# Shaping a minibinder for a cupin domain

The target is a cupin domain-containing protein from a Planctomycetota bacterium, possibly a single domain of it: MSSIDPQYQVLVRAPGDSGTSHALGPYRLEPLISRAEQGATTAWRVRIEAGVRTPVSYHARSEELYLVTSGGGRTWLNSVEHPLVPGVFLRLPPGTTHSFEAGPGGLEMLDIHAPGCWPDHDTFFVGGTIP

The starting binder has 75 residues: GPLTPEERAELRRMKAEVRRILERARRKIEEGDEELRWQAAYLERLVDAAVSPEDLIRYLASGSGDLERMVRLAQ

The site includes target residues H22 to Y27, R35, W44, P55 and a long loop from W118 to I130. The binder meets it mainly through helix 2, with help from helices 3 and 4. All structures and binding effects here are computed predictions, with no experimental measurements behind them. Each trial alters the baseline, meaning the best design so far.

## Trial 1: D66Y

Problem: D66, in binder helix 4, hydrogen-bonds to the backbone of target G25. What does tyrosine do here?

Solution: The modelled interaction gets much weaker, and no reliable binding pose emerges. Losing the hydrogen bond or adding bulk could be responsible.

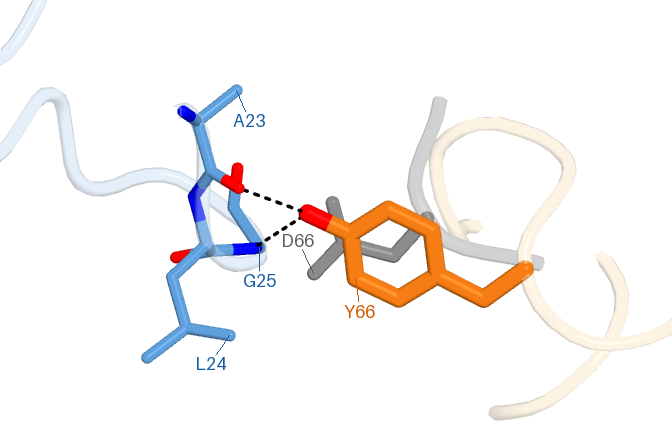
D66Y, with the old side chain gray, the new one orange, and target A23, L24 and G25 blue. Throughout, dashed lines are the polar contacts of just the one model drawn; a bond that most other predictions lack is treated as absent in the text.

## Trial 2: D66A

Problem: What if D66, the partner of target G25, becomes a small alanine?

Solution: Again the predicted loss is large and the binder's placement uncertain. Bulk cannot explain both results, so aspartate's polar contact probably matters.

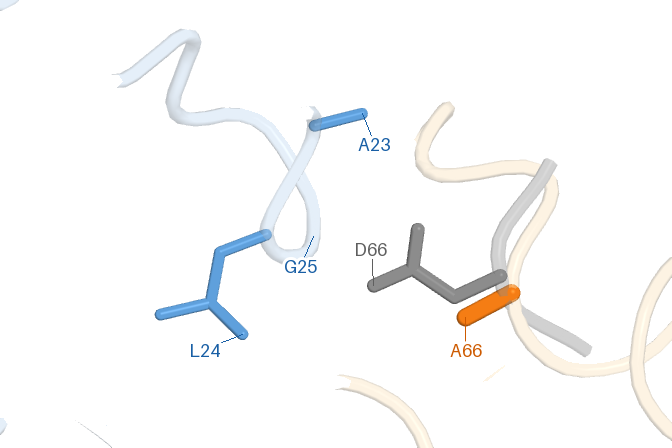
D66A beside target A23, L24 and G25.

## Trial 3: W38Y

Problem: W38, in helix 2, rests against target H22, W44, W118, P119 and D120. How does tyrosine compare?

Solution: The calculation strongly disfavors it and finds no convincing pose. A single ring probably cannot fill the space tryptophan covers.

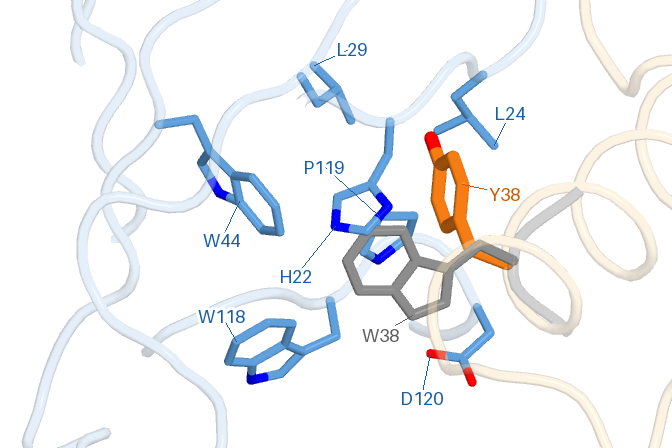
W38Y overlaid on the earlier pose, among target H22, W44, W118, P119 and D120.

## Trial 4: Y59F

Problem: Y59, in helix 3, touches target P55 and hydrogen-bonds to the V126 backbone. What follows from removing its hydroxyl?

Solution: A predicted gain makes this the new baseline. F59 contacts target P55 and G127, although binder E35 loses its bond to target A23. This patch may suit a nonpolar ring better.

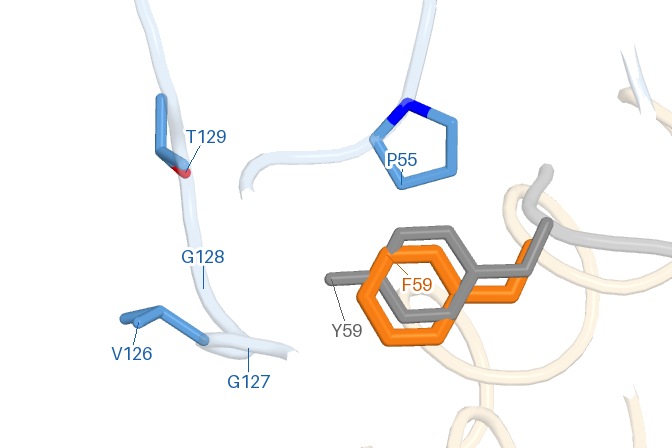
Y59F near target P55, V126 and G127.

## Trial 5: Y42N/V51N

Problem: Y42, in helix 2, covers target L24, G25, P26 and F125, while V51, in a binder loop, meets target G127. How do asparagines fare?

Solution: They are predicted to be very harmful, leaving no dependable pose. Lost hydrophobic packing is a likely cause, though neither substitution is isolated.

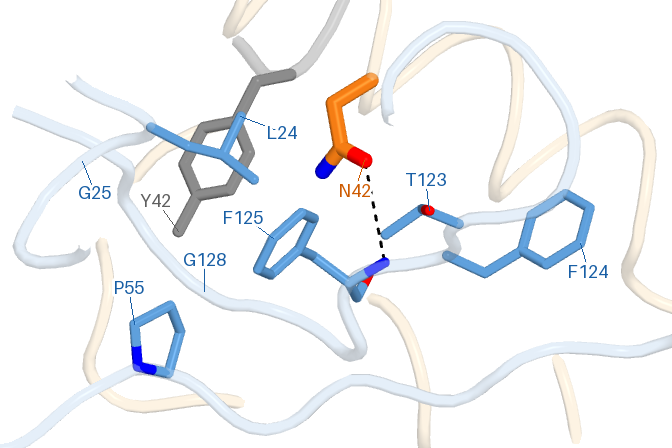
Y42N with target L24, G25 and F125.

## Trial 6: L36A/G63A

Problem: L36, in helix 2, has no lasting target contact, and loop residue G63 grazes target G25 and P26. What happens with alanine at both?

Solution: The modelled interaction gets stronger, and both join the baseline. A36 stays off the target and A63 only brushes target G25, while binder E35 switches its hydrogen bond from target H22 to the A23 backbone. These contacts do not clearly explain the gain.

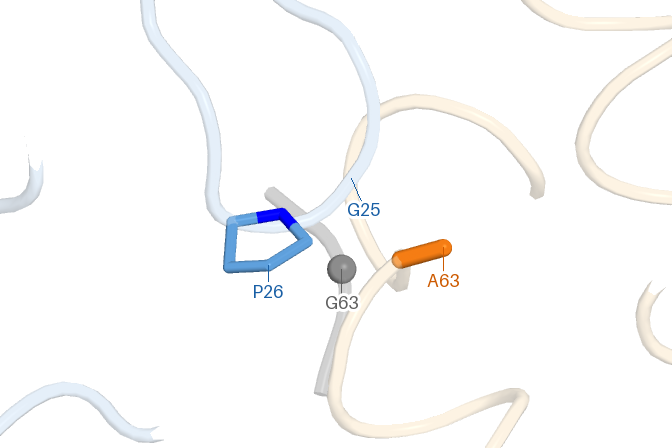
G63A beside target G25 and P26.

## Trial 7: L46P/F59Y

Problem: L46, in helix 2, touches target P55 and F125; binder F59 touches target P55 and G127. What do proline and a restored tyrosine bring?

Solution: They bring a large predicted loss, with no trustworthy pose. Proline probably disrupts the helix, and the pair also undoes the helpful Y59F.

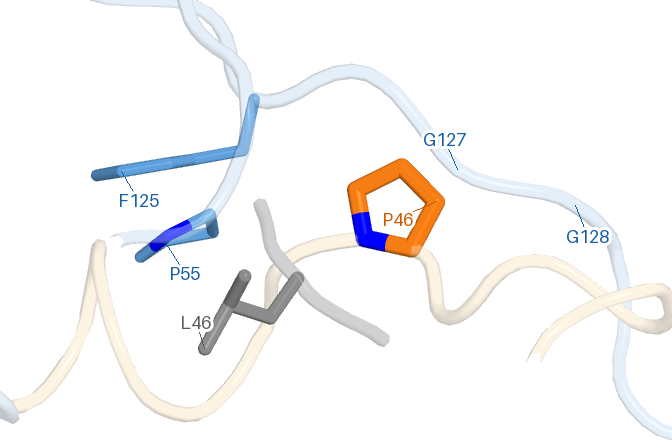
L46P near target P55 and F125.

## Trial 8: E35H

Problem: Binder E35, in helix 2, leans on target H22 and hydrogen-bonds to the A23 backbone. How does histidine fare?

Solution: It is strongly disfavored by the calculation. H35 keeps no consistent contact, and binder Q39 also loses its bond to target A23. Glutamate may help position this end of the helix.

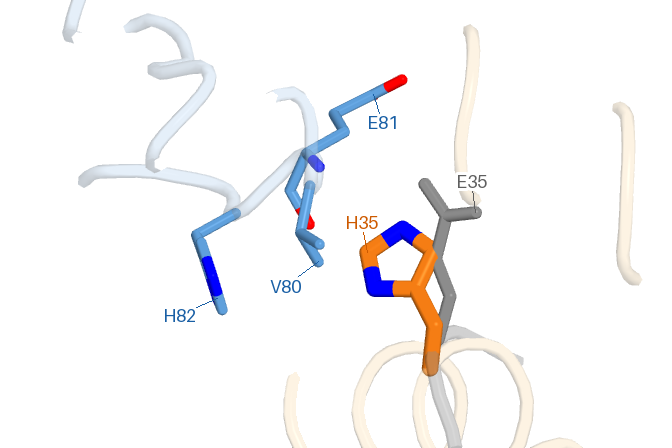
E35H, with the old binder overlaid on the new pose, near target V80, E81 and H82.

## Trial 9: A49L/S62P

Problem: A49, in helix 2, contacts target F125, and S62, in helix 3, contacts target P55. What do leucine and proline change?

Solution: The modelled interaction weakens sharply. L49 reaches target F125, V126 and G127, but P62 only skims target G25 and P26. Binder L46 leaves target P55, and binder D55 leaves target G127 and G128. Despite some new contacts elsewhere, the binder seems to sit less well.

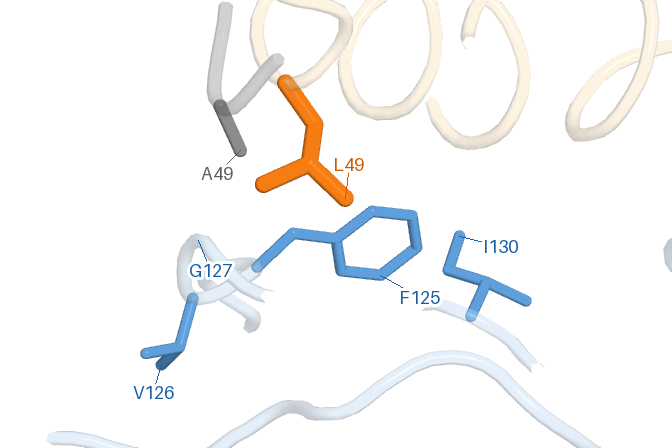
A49L with target F125, V126, G127 and I130.

## Trial 10: Y42F

Problem: Binder Y42 now lies against target L24, G25 and F125. Does its hydroxyl matter?

Solution: Removing it is predicted to be harmless, but without a gain the baseline keeps tyrosine. F42 retains those contacts and adds target P26 and Y27, suggesting that the ring does the work.

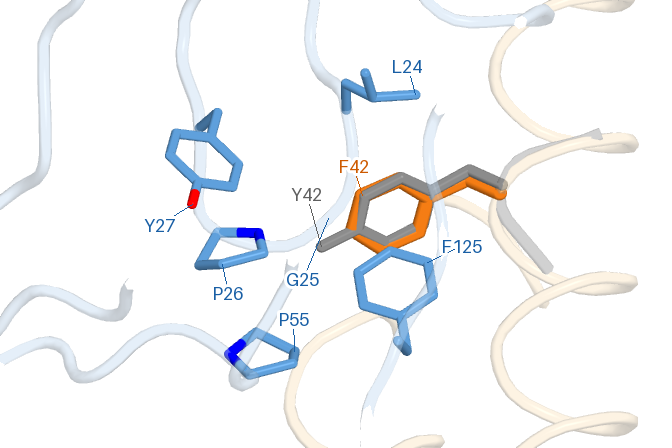
Y42F among target L24, G25, P26, Y27 and F125.

## Trial 11: E44S/L67F

Problem: Neither E44, in helix 2, nor L67, in helix 4, holds a target contact. What does replacing them do?

Solution: Predicted binding is essentially unchanged, and the baseline stays. Binder E35 gains a hydrogen bond to target H22, but both new residues remain off the interface, which probably explains the tolerance.

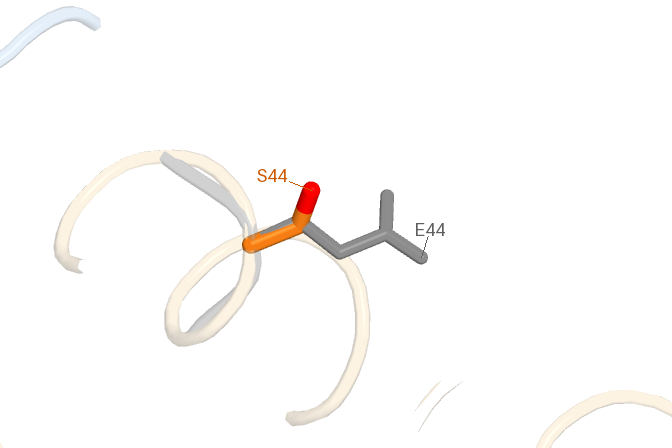
E44S, with no target residue near enough to draw.

## Trial 12: D55E/S62L

Problem: In helix 3, binder D55 touches target G127 and hydrogen-bonds to the G128 backbone, while binder S62 meets target P55. How do longer side chains fare?

Solution: The predicted loss is large, and the binder cannot be placed reliably. Either substitution could crowd a closely fitting surface.

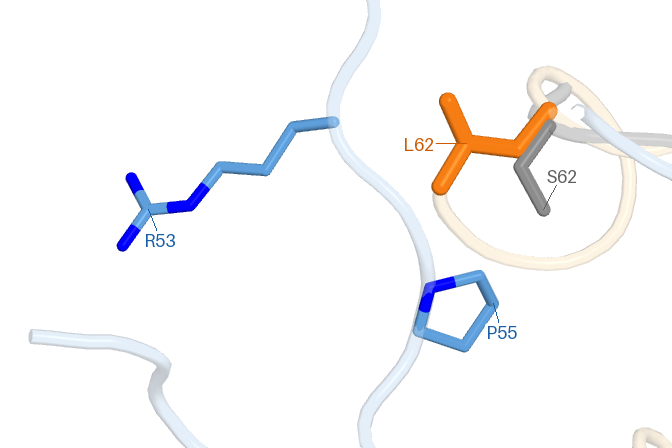
S62L overlaid on the earlier pose, near target R53 and P55.

## Trial 13: A49L

Problem: Binder A49 sits against target F125. What does leucine do without S62P?

Solution: Alone, it is predicted to be very harmful, and no credible pose appears. Together with trial 9, this suggests that helix 2 needs a small residue here to approach the target loop.

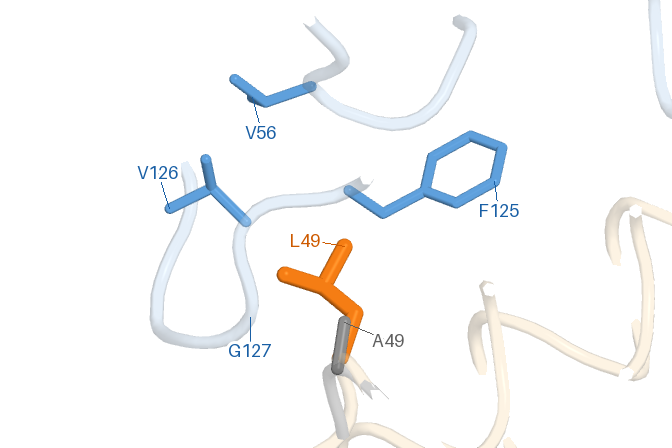
A49L overlaid on the earlier pose, beside target V56, F125, V126 and G127.

## Trial 14: Q39P

Problem: Q39, in helix 2, hydrogen-bonds to the backbone of target A23. What is the effect of proline?

Solution: The modelled interaction gets far weaker. P39 merely grazes target L24, and binder E35 loses its own bond to target A23. Proline lacks glutamine's amide and probably distorts the helix.

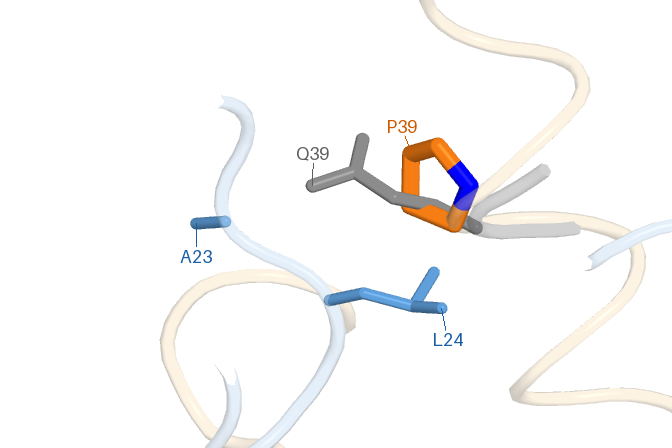
Q39P beside target A23 and L24.

## Trial 15: S62A/A63E

Problem: Binder S62 contacts target P55, and the neighboring binder A63 brushes target G25. How do alanine and glutamate compare?

Solution: The pair gives a predicted loss, though a milder one. E63 touches target G25 and bonds to its backbone, but A62 leaves target P55. Binder E35 trades its bond to target A23 for H22, and binder Y42 trades target G25 for Y27. The new contacts apparently do not repay those lost.

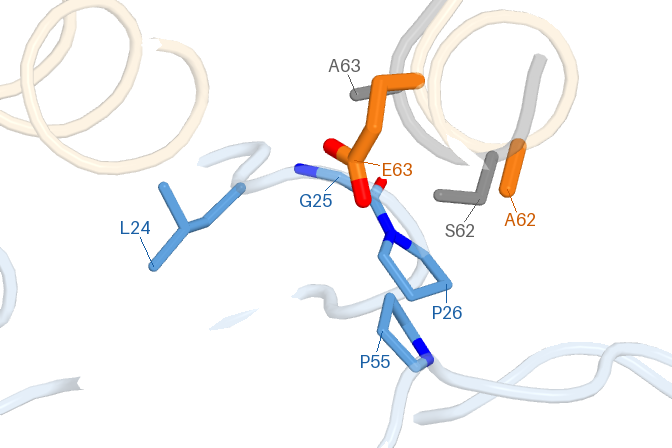
S62A/A63E with target L24, G25, P26 and P55.

## Trial 16: R45L

Problem: R45, in helix 2, hydrogen-bonds to the backbone of target T123 and lies along target F124 and F125. Does this position need a charge?

Solution: The calculation rates leucine about equal, so the baseline keeps arginine. L45 contacts target T123 and F125, suggesting that nonpolar packing can suffice.

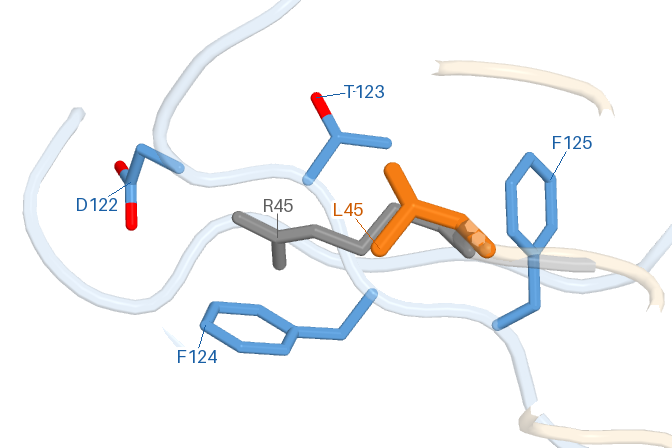
R45L near target T123, F124 and F125.

## Trial 17: E34Q/F59L

Problem: E34, in helix 2, forms a salt bridge with target R35, and binder F59 covers target P55 and G127. What happens with glutamine and leucine?

Solution: A large predicted loss follows. Q34 scarcely reaches target R35, and L59 only skims target P55. The missing charge, the missing ring or both may be responsible.

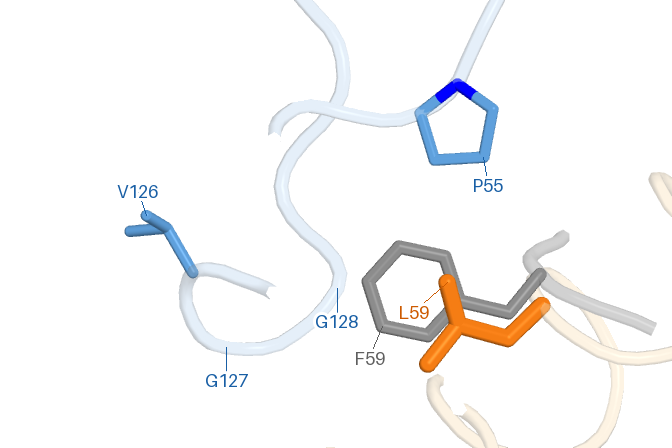
F59L near target P55, V126 and G127.

## Trial 18: W38M/D66T

Problem: Binder W38 nestles among target H22, W44, W118, P119 and D120, while binder D66 bonds to target G25. How do methionine and threonine fare?

Solution: The pair is strongly disfavored by the calculation, despite added contacts elsewhere. T66 keeps the backbone bond, while M38 gains target L24 but loses W44 and W118. Lost aromatic packing would fit trial 3, though threonine may contribute.

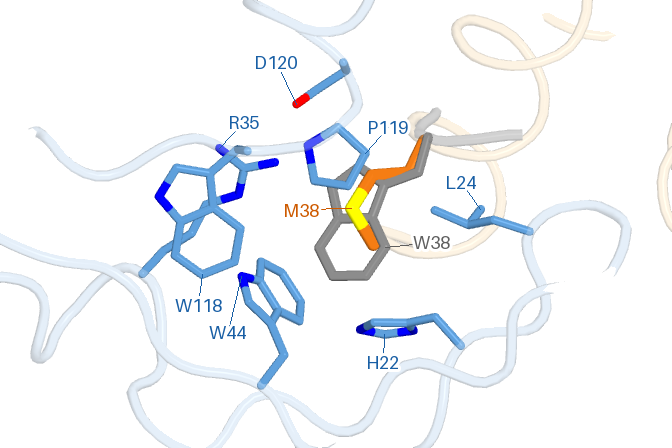
W38M among target H22, L24, W44, W118 and P119.

## What this target wants from a binder

The best design carries L36A/Y59F/G63A, with a confidently modelled interface and a large predicted gain over the start: GPLTPEERAELRRMKAEVRRILERARRKIEEGDEEARWQAAYLERLVDAAVSPEDLIRFLASASGDLERMVRLAQ

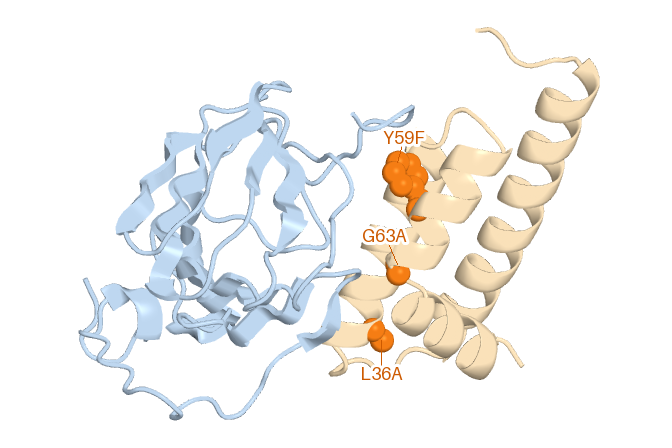
The final complex, with the target pale blue, the binder pale orange and the L36A/Y59F/G63A side chains as orange spheres.

The predictions favor an interface built on aromatic binder residues: tryptophan at 38 against target W44 and W118, tyrosine or phenylalanine at 42 over target L24 and F125, and phenylalanine at 59 beside target P55. Binder position 49 is best kept small, while 45 accepts arginine or leucine.

Around these, the predictions favor polar side chains that reach the target's backbone: binder E35 and Q39 for target A23, and binder D66 for target G25. Binder E34, L46, V51, D55 and S62 also look worth keeping, although they are only changed in pairs.

The calculations argue against proline in the contacting helices, a smaller side chain at 38 and extra bulk at 49. New contacts alone are a poor guide, since several variants gain some and still weaken the modelled interaction.